# Tuning a minibinder against a LuxR-like domain

The target is a Rhizobium protein containing a LuxR-like transcription factor autoinducer-binding domain.

Target sequence: MKRRERAVGDCAEDAAFSPSQADGAGVSADDGKERLDAMAKLAGFDFSLLSAFPRGDRTAFTENRLISNWPQSLIGFYEAADLFYCSRLVTAMKRTIVPIFCEEGAFAGSAANRENRKLNVLFQMHGLKNTFAFTLHDADLKQYIFAFSGGCPAHARAGDGAALRLHGAPGQGFA

Starting minibinder: MSRKEVDPYVVIGALALRILMGEKEFEKALRGEGLTEEEFEEAVEEYENTDDEYIARVIKGFRKLLRR

Predicted complex (target, then binder):
């Protein structure tokens, strides 16, 4: 059973929120989620994640997850899987600062592992197949991960030379 | 100098960070990327008018979100 009450996220220009609260960029988590969702839609994806870059002393997904619109059941399953720190996405981002496009399996480990393949199927069942991600560093060397996920990206920017493609299919991939 | 070539995804990411985390984190990110605010704003304007319709649309859209 599916509840699909999306697509009307951007409201008209009514003054539903106070015009004078624009400087409060450190807004509530719910407001941040709505903004991140709107950003994902603008980028051509349905799902979004803003995360701190995991470190060896802070590896848990929910310790690093700042804002996301992922289904809560997926978040809970993924935290229990404890694969974020060693995921293909994070591993690739340790080696490059260019944007990364994963056709599948971004949040899992090696596709040779059966548990990673099962996790990838779970992500795809929730509509998170393709993932486009990039990072930024601040002057304090904090690093953020922005990840947008969907079933099919609206724009295939990943074909330019700036994006690294990660494949999850057996026998195919950038080693 | 004012015509620095900046990766469009650095511009998109910085706008996103500004929207979500605020001006302090945005300023730190610019310094980490080696960009002044002037260079950043010039890059934003350049990409809003670029021939790549996807990049222009995303940057215009993110600027509107920032003003909200």
């Amino acid at each position: 059973m599916k509840r699909r009450e999306r697509a009307v996220g951007d409201c008209a220009e009514d003054a539903a929120f106070s015009p004078s609260q624009a400087d409060g960029a450190g807004v509530s988590a719910d407001d941040g989620k709505e903004r991140l969702d709107a950003m994902a839609k603008l980028a051509g994806f349905d799902f979004s994640l803003l995360s701190a870059f995991p470190r060896g002393d802070r590896t848990a997904f929910t310790e690093n997850r700042l804002i996301s619109n992922w289904p809560q059941s997926l978040i809970g399953f993924y935290e229990a899987a404890d694969l974020f720190y060693c995921s293909r996405l994070v591993t690739a981002m340790k080696r490059t600062i260019v944007p990364i496009f994963c056709e599948e399996g971004a949040f899992a480990g090696s596709a040779a592992n059966r548990e990673n393949r099962k996790l990838n199927v779970l992500f795809q069942m929730h509509g998170l197949k393709n993932t486009f991600a990039f990072t930024l560093h601040d002057a304090d060397l904090k690093q953020y991960i922005f990840a947008f996920s969907g079933g099919c990206p609206a724009h295939a920017r990943a074909g330019d030379g700036a994006a690294l493609r990660l494949h999850g299919a057996p026998g195919q991939g950038f080693a | 100098m004012s015509r620095k070539e900046v990766d469009p995804y650095v511009v998109i990411g910085a706008l996103a960070l500004r929207i979500l985390m605020g001006e302090k984190e945005f300023e730190k990110a610019l310094r980490g990327e080696g960009l002044t605010e002037e260079e950043f704003e010039e890059a934003v304007e350049e990409y809003e008018n670029t021939d790549d319709e996807y990049i222009a649309r995303v940057i215009k859209g993110f600027r509107k979100l920032l003003r909200r």

Every structure and change in binding here is a computed prediction, not a measurement.

1. The binder takes M1->P, M21->L and L65->I. M1 has no steady contact, M21 touches target L50, and L65 rests on target A38, M39 and L42. This variant is predicted to bind far more tightly and becomes the current lead. P1 stays free, L21 adds target Y144, I65 settles on target R35 and A38, and binder L17 gains target L50. Better hydrophobic packing may explain the gain, though no mutation is isolated.

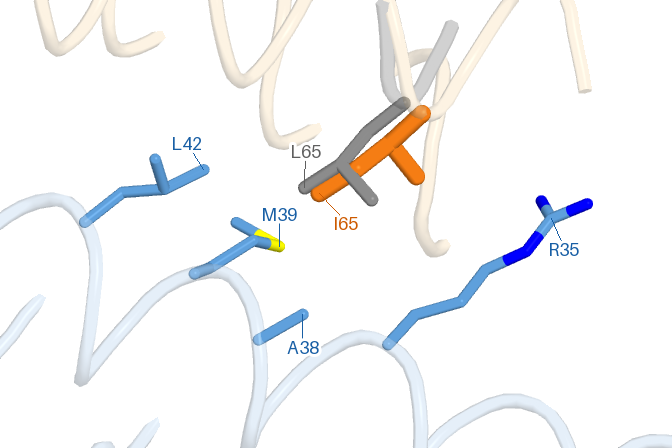
L65->I beside target R35, A38, M39 and L42, with the old side chain gray, the new one orange and target residues blue. In every panel, a dashed line is a polar contact in that particular model; the description keeps to bonds found in a majority of the models.

2. E25->P replaces a second-helix glutamate that hydrogen-bonds to target Y144 but sits near negatively charged target D138. Predicted binding improves, making this the current lead. Proline only grazes that tyrosine, so relieving the repulsion probably outweighs losing the bond.

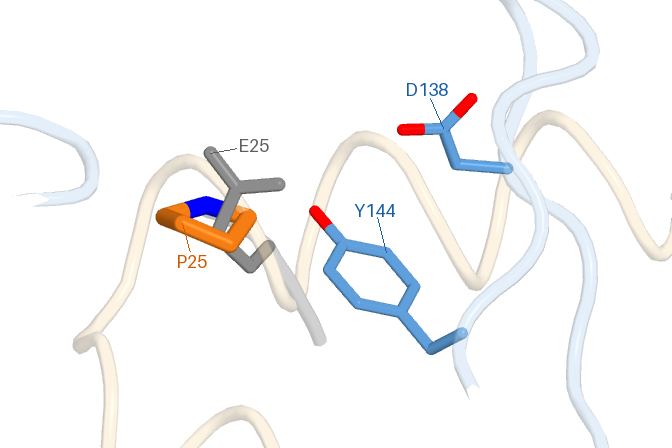
E25->P near target D138 and Y144.

3. E23->Q neutralizes a second-helix residue with no steady target contact. Binding-wise, the prediction is about unchanged, and the lead keeps E23. Glutamine finds no lasting partner either, suggesting this charge matters little.

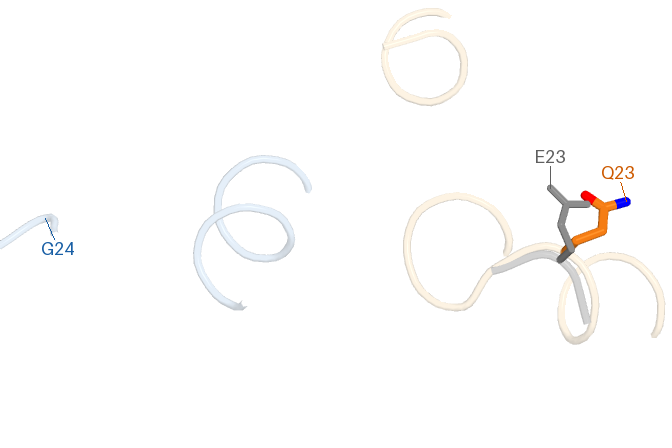
E23->Q with target G24.

4. L17->E, L20->H and K28->R come together. The first-helix leucines cover hydrophobic target residues, including L50, F146, L36 and M39, while K28 forms a salt bridge with target D140. One would expect far weaker binding than the current lead's. No reliable pose emerges, but burying polar groups on that greasy surface is a plausible cost.

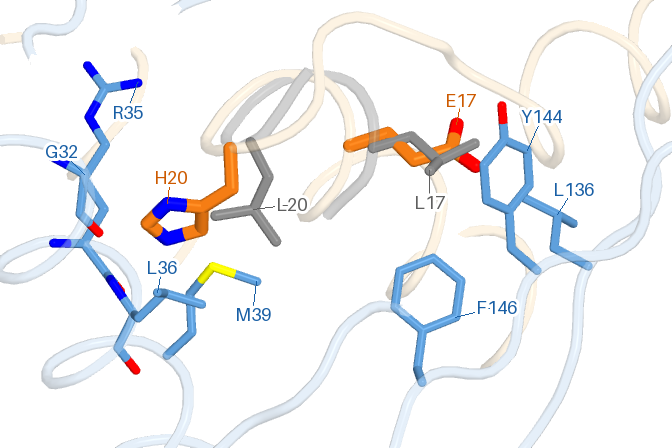
L20->H and L17->E overlaid on the earlier pose, near target L36, M39, L136 and F146.

5. V10->A shrinks a contact with target L136, while I65->R alters a residue lying, in the current lead, on target R35, A38 and M39. Predicted binding drops sharply, with no trustworthy pose. Lost packing or repulsion from target R35 could be responsible.

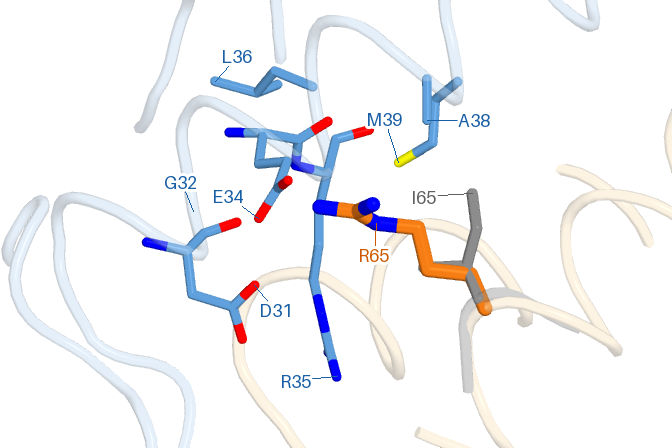
I65->R overlaid on the earlier pose, near target R35, A38 and M39.

6. Y9->F and K28->Y change the ring against target P99, F132 and F134, and the lysine paired with target D140. With both in place, computed affinity falls steeply. F9 trades target F134 for A158. Y28 keeps the backbone hydrogen bond to target A139 but cannot form the salt bridge, so either change could hurt.

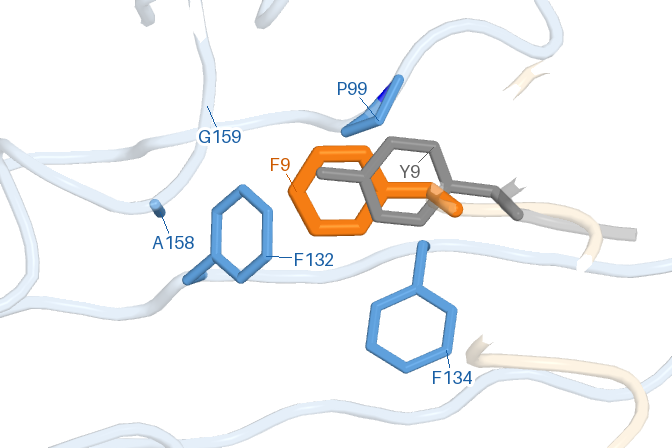
Y9->F among target P99, F132, F134 and A158.

7. L17->Q makes a polar residue of the leucine packed against target L50, L136, Y144 and F146. This variant is predicted to bind far less tightly. Glutamine hydrogen-bonds to the backbone of target H137 but leaves target L50 and Y144, and the binder shifts. The new bond apparently cannot replace leucine's hydrophobic fit.

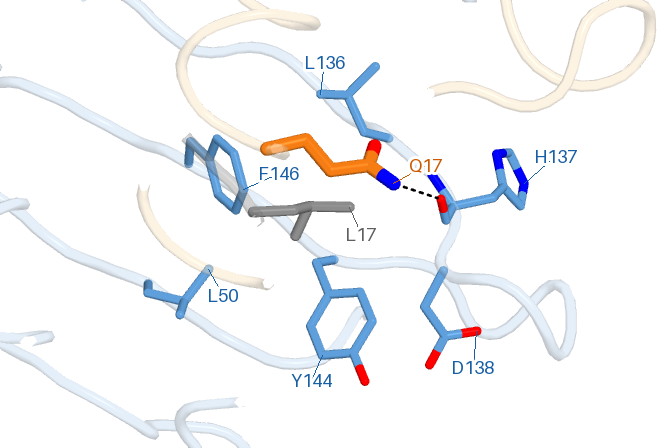
L17->Q among target L50, L136, H137, Y144 and F146.

8. I12->L, A14->L and L17->V alter the first helix, where I12 touches target F134, A14 skims target L136 and L17 fills its hydrophobic patch. Binding probably deteriorates greatly. The pose moves, with L12 still on target F134 and L14 against target L136, but V17 retains only target F146. Valine may be too short here.

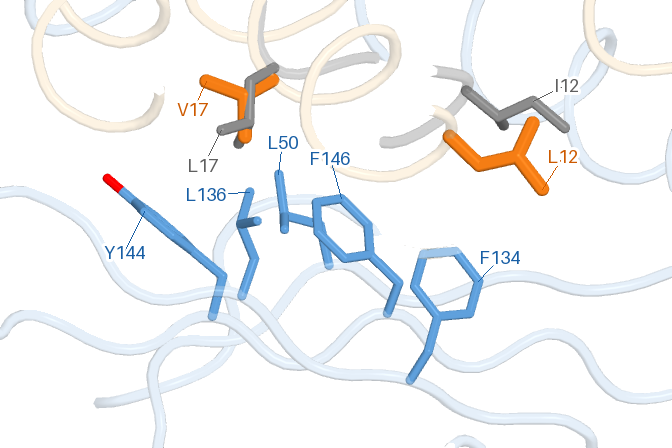
L17->V and I12->L near target L50, F134, Y144 and F146.

9. I19->W, G22->L and G32->N all add bulk. I19 lies on target R35 and M39, loop residue G22 has no steady contact, and G32 brushes target D138 and A139. Binding-wise, the variant is predicted to be severely impaired. Its placement is uncertain, leaving tryptophan crowding or lost glycine flexibility as guesses.

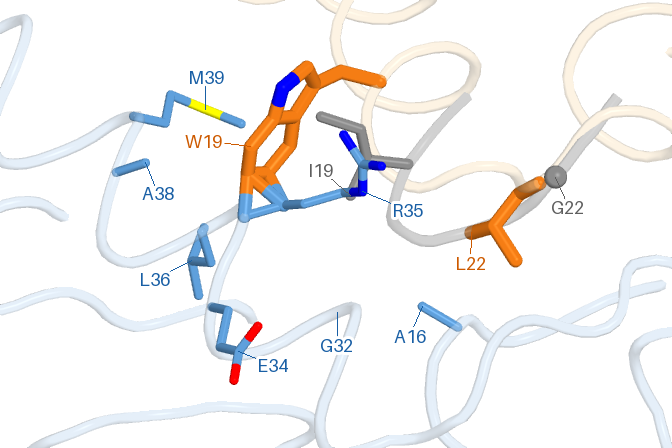
I19->W and G22->L with target R35, L36 and M39.

10. A16->I, A29->N and E33->M span the first two helices. A16 touches target F146, A29 grazes target L136 through D138, and E33 rests on target L136. One would expect much weaker binding. I16 adds target M39, F134 and F148, but N29 and M33 make no steady contact and the binder moves. Lost second-helix support may outweigh the added packing.

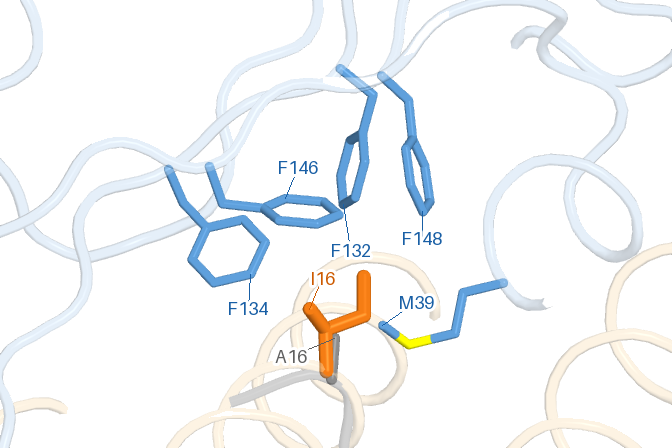
A16->I near target M39, F134, F146 and F148, with the old binder overlaid on the new pose.

11. L17->F, L20->A and G32->N change the leucines that share target L50 and the glycine beside target D138 and A139. Predicted binding is greatly reduced. F17 spreads across the target's strands and N32 packs against its loop, but A20 abandons target L36, M39, L50 and I67. The pose shifts, suggesting that extra bulk at 17 cannot substitute for L20.

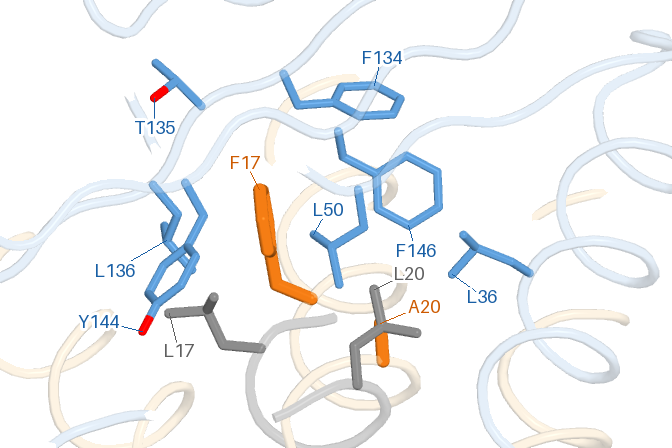
L17->F and L20->A near target L36, L50, Y144 and F146.

12. L21->E puts a charge where leucine touches target L50 and Y144. Modelled affinity falls a long way. E21 keeps only target L50, which binder L17 now loses, and binder I12 leaves target F134. A carboxylate likely suits this hydrophobic surface poorly.

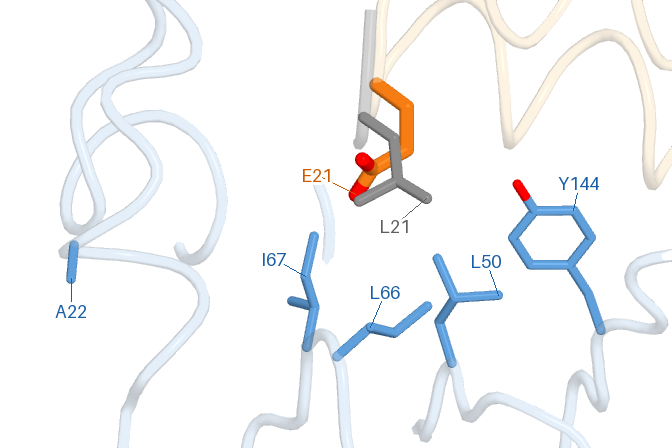
L21->E near target L50, I67 and Y144.

13. I19->V, G32->R and E33->D change residues facing, respectively, target R35 and M39, the target's D138 loop, and target L136. This variant is predicted to bind much less tightly. V19 preserves its contacts and R32 meets target A139, but D33 loses its hold. The accompanying shift, which pulls binder Y9 off target F134 and binder L17 off target L50, may be the cost.

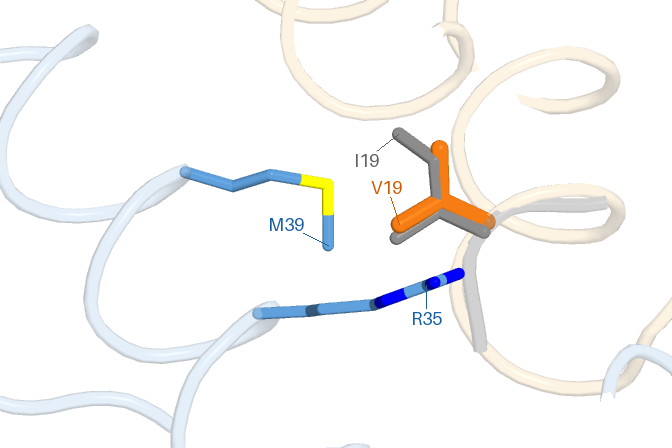
I19->V beside target R35 and M39, with the old binder overlaid on the new pose.

14. V10->L and G13->L enlarge first-helix residues. V10 touches target L136, and G13 lies just against target F134, L136 and F146. Binding probably deteriorates badly, and no dependable pose results. Glycine may be what lets the helix sit so close to these strands.

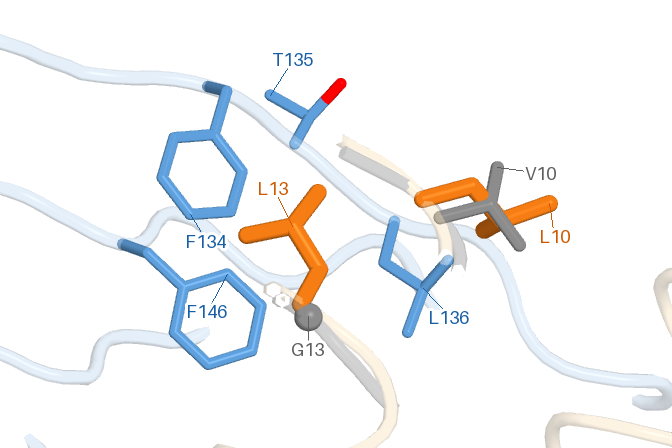
G13->L and V10->L overlaid on the earlier pose, near target F134, L136 and F146.

15. V10->L, A14->F and E33->R replace residues clustered around target L136. Binding-wise, the model finds the variant impaired. F14 packs on that leucine, but L10 and R33 only skim the target, and binder L17 and L21 slip off target L50. The added bulk may lever the helix out of position.

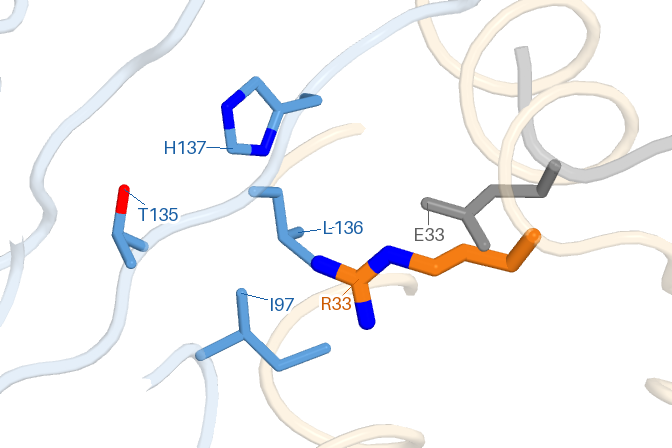
E33->R near target I97, T135, L136 and H137.

16. L17->V and G61->A change the leucine on the target's strands and a fourth-helix glycine grazing target L42. One would expect far weaker binding. There is no convincing pose to inspect, but a too-short valine would fit trial 8, though alanine may contribute.

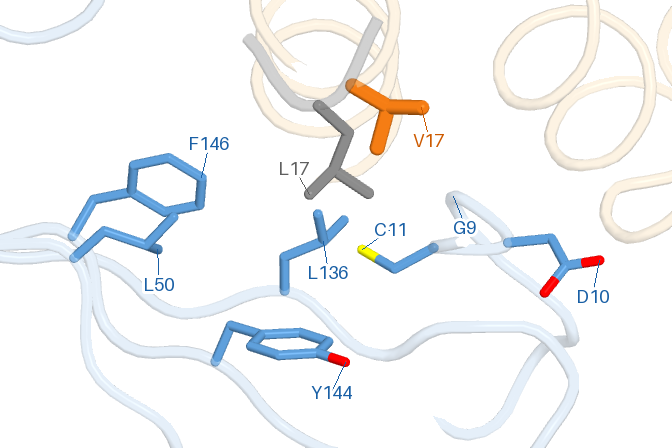
L17->V overlaid on the earlier pose, near target L50, L136, Y144 and F146.

17. A16->I and E33->Q alter contacts with target F146 and L136, respectively. Predicted binding improves, and this becomes the current lead. I16 adds target M39 and F148. Q33 keeps target L136 and hydrogen-bonds to the backbone of target H137, although binder L17 loses target L136. I16 also appeared in trial 10, so its value may depend on its companions.

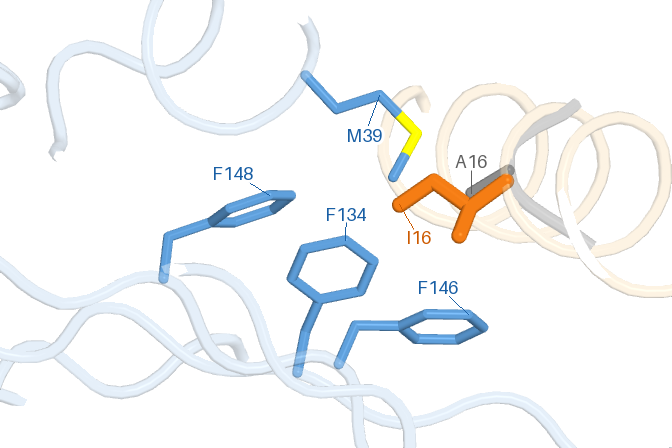
A16->I among target M39, F134, F146 and F148.

The best design carries M1->P, A16->I, M21->L, E25->P, E33->Q and L65->I. It has a confidently modelled interface and is predicted to bind far more tightly than the start.

Final sequence: PSRKEVDPYVVIGALILRILLGEKPFEKALRGQGLTEEEFEEAVEEYENTDDEYIARVIKGFRKILRR

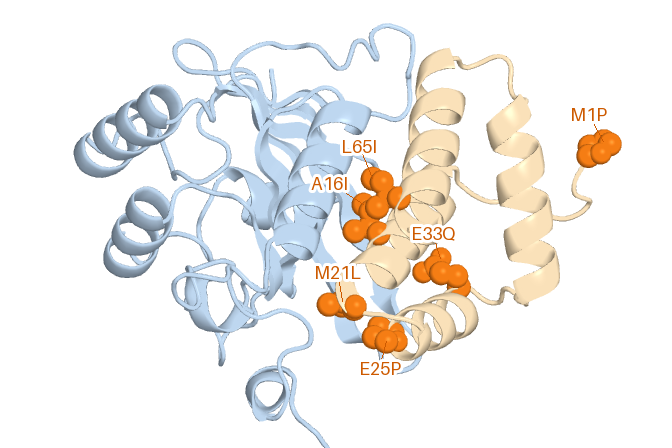
The final complex, with the target pale blue, the binder pale orange and side chains that differ from the start as orange spheres.

The predictions favor a close-fitting hydrophobic first helix. Binder I16, L17, L20 and L21 cover the surface formed by target M39, L50, Y144, F146 and F148. Binder Y9, V10 and I12 extend the contact across target F132, F134 and L136, while binder I19, F62 and I65 pack against the target helix bearing M39. Around the edges, binder K28 and D52 form salt bridges with target D140 and R157, and binder Q33 and Y54 hydrogen-bond to the target's backbone.

Single mutations argue most clearly against a polar residue at binder position 17, or glutamate at 21 or 25. Combined mutations suggest, less firmly, keeping leucine's size at 17 and 20, a positive charge at 28, and small residues at 13, 14 and 32. Added bulk seems useful only where the rest of the binder can stay seated.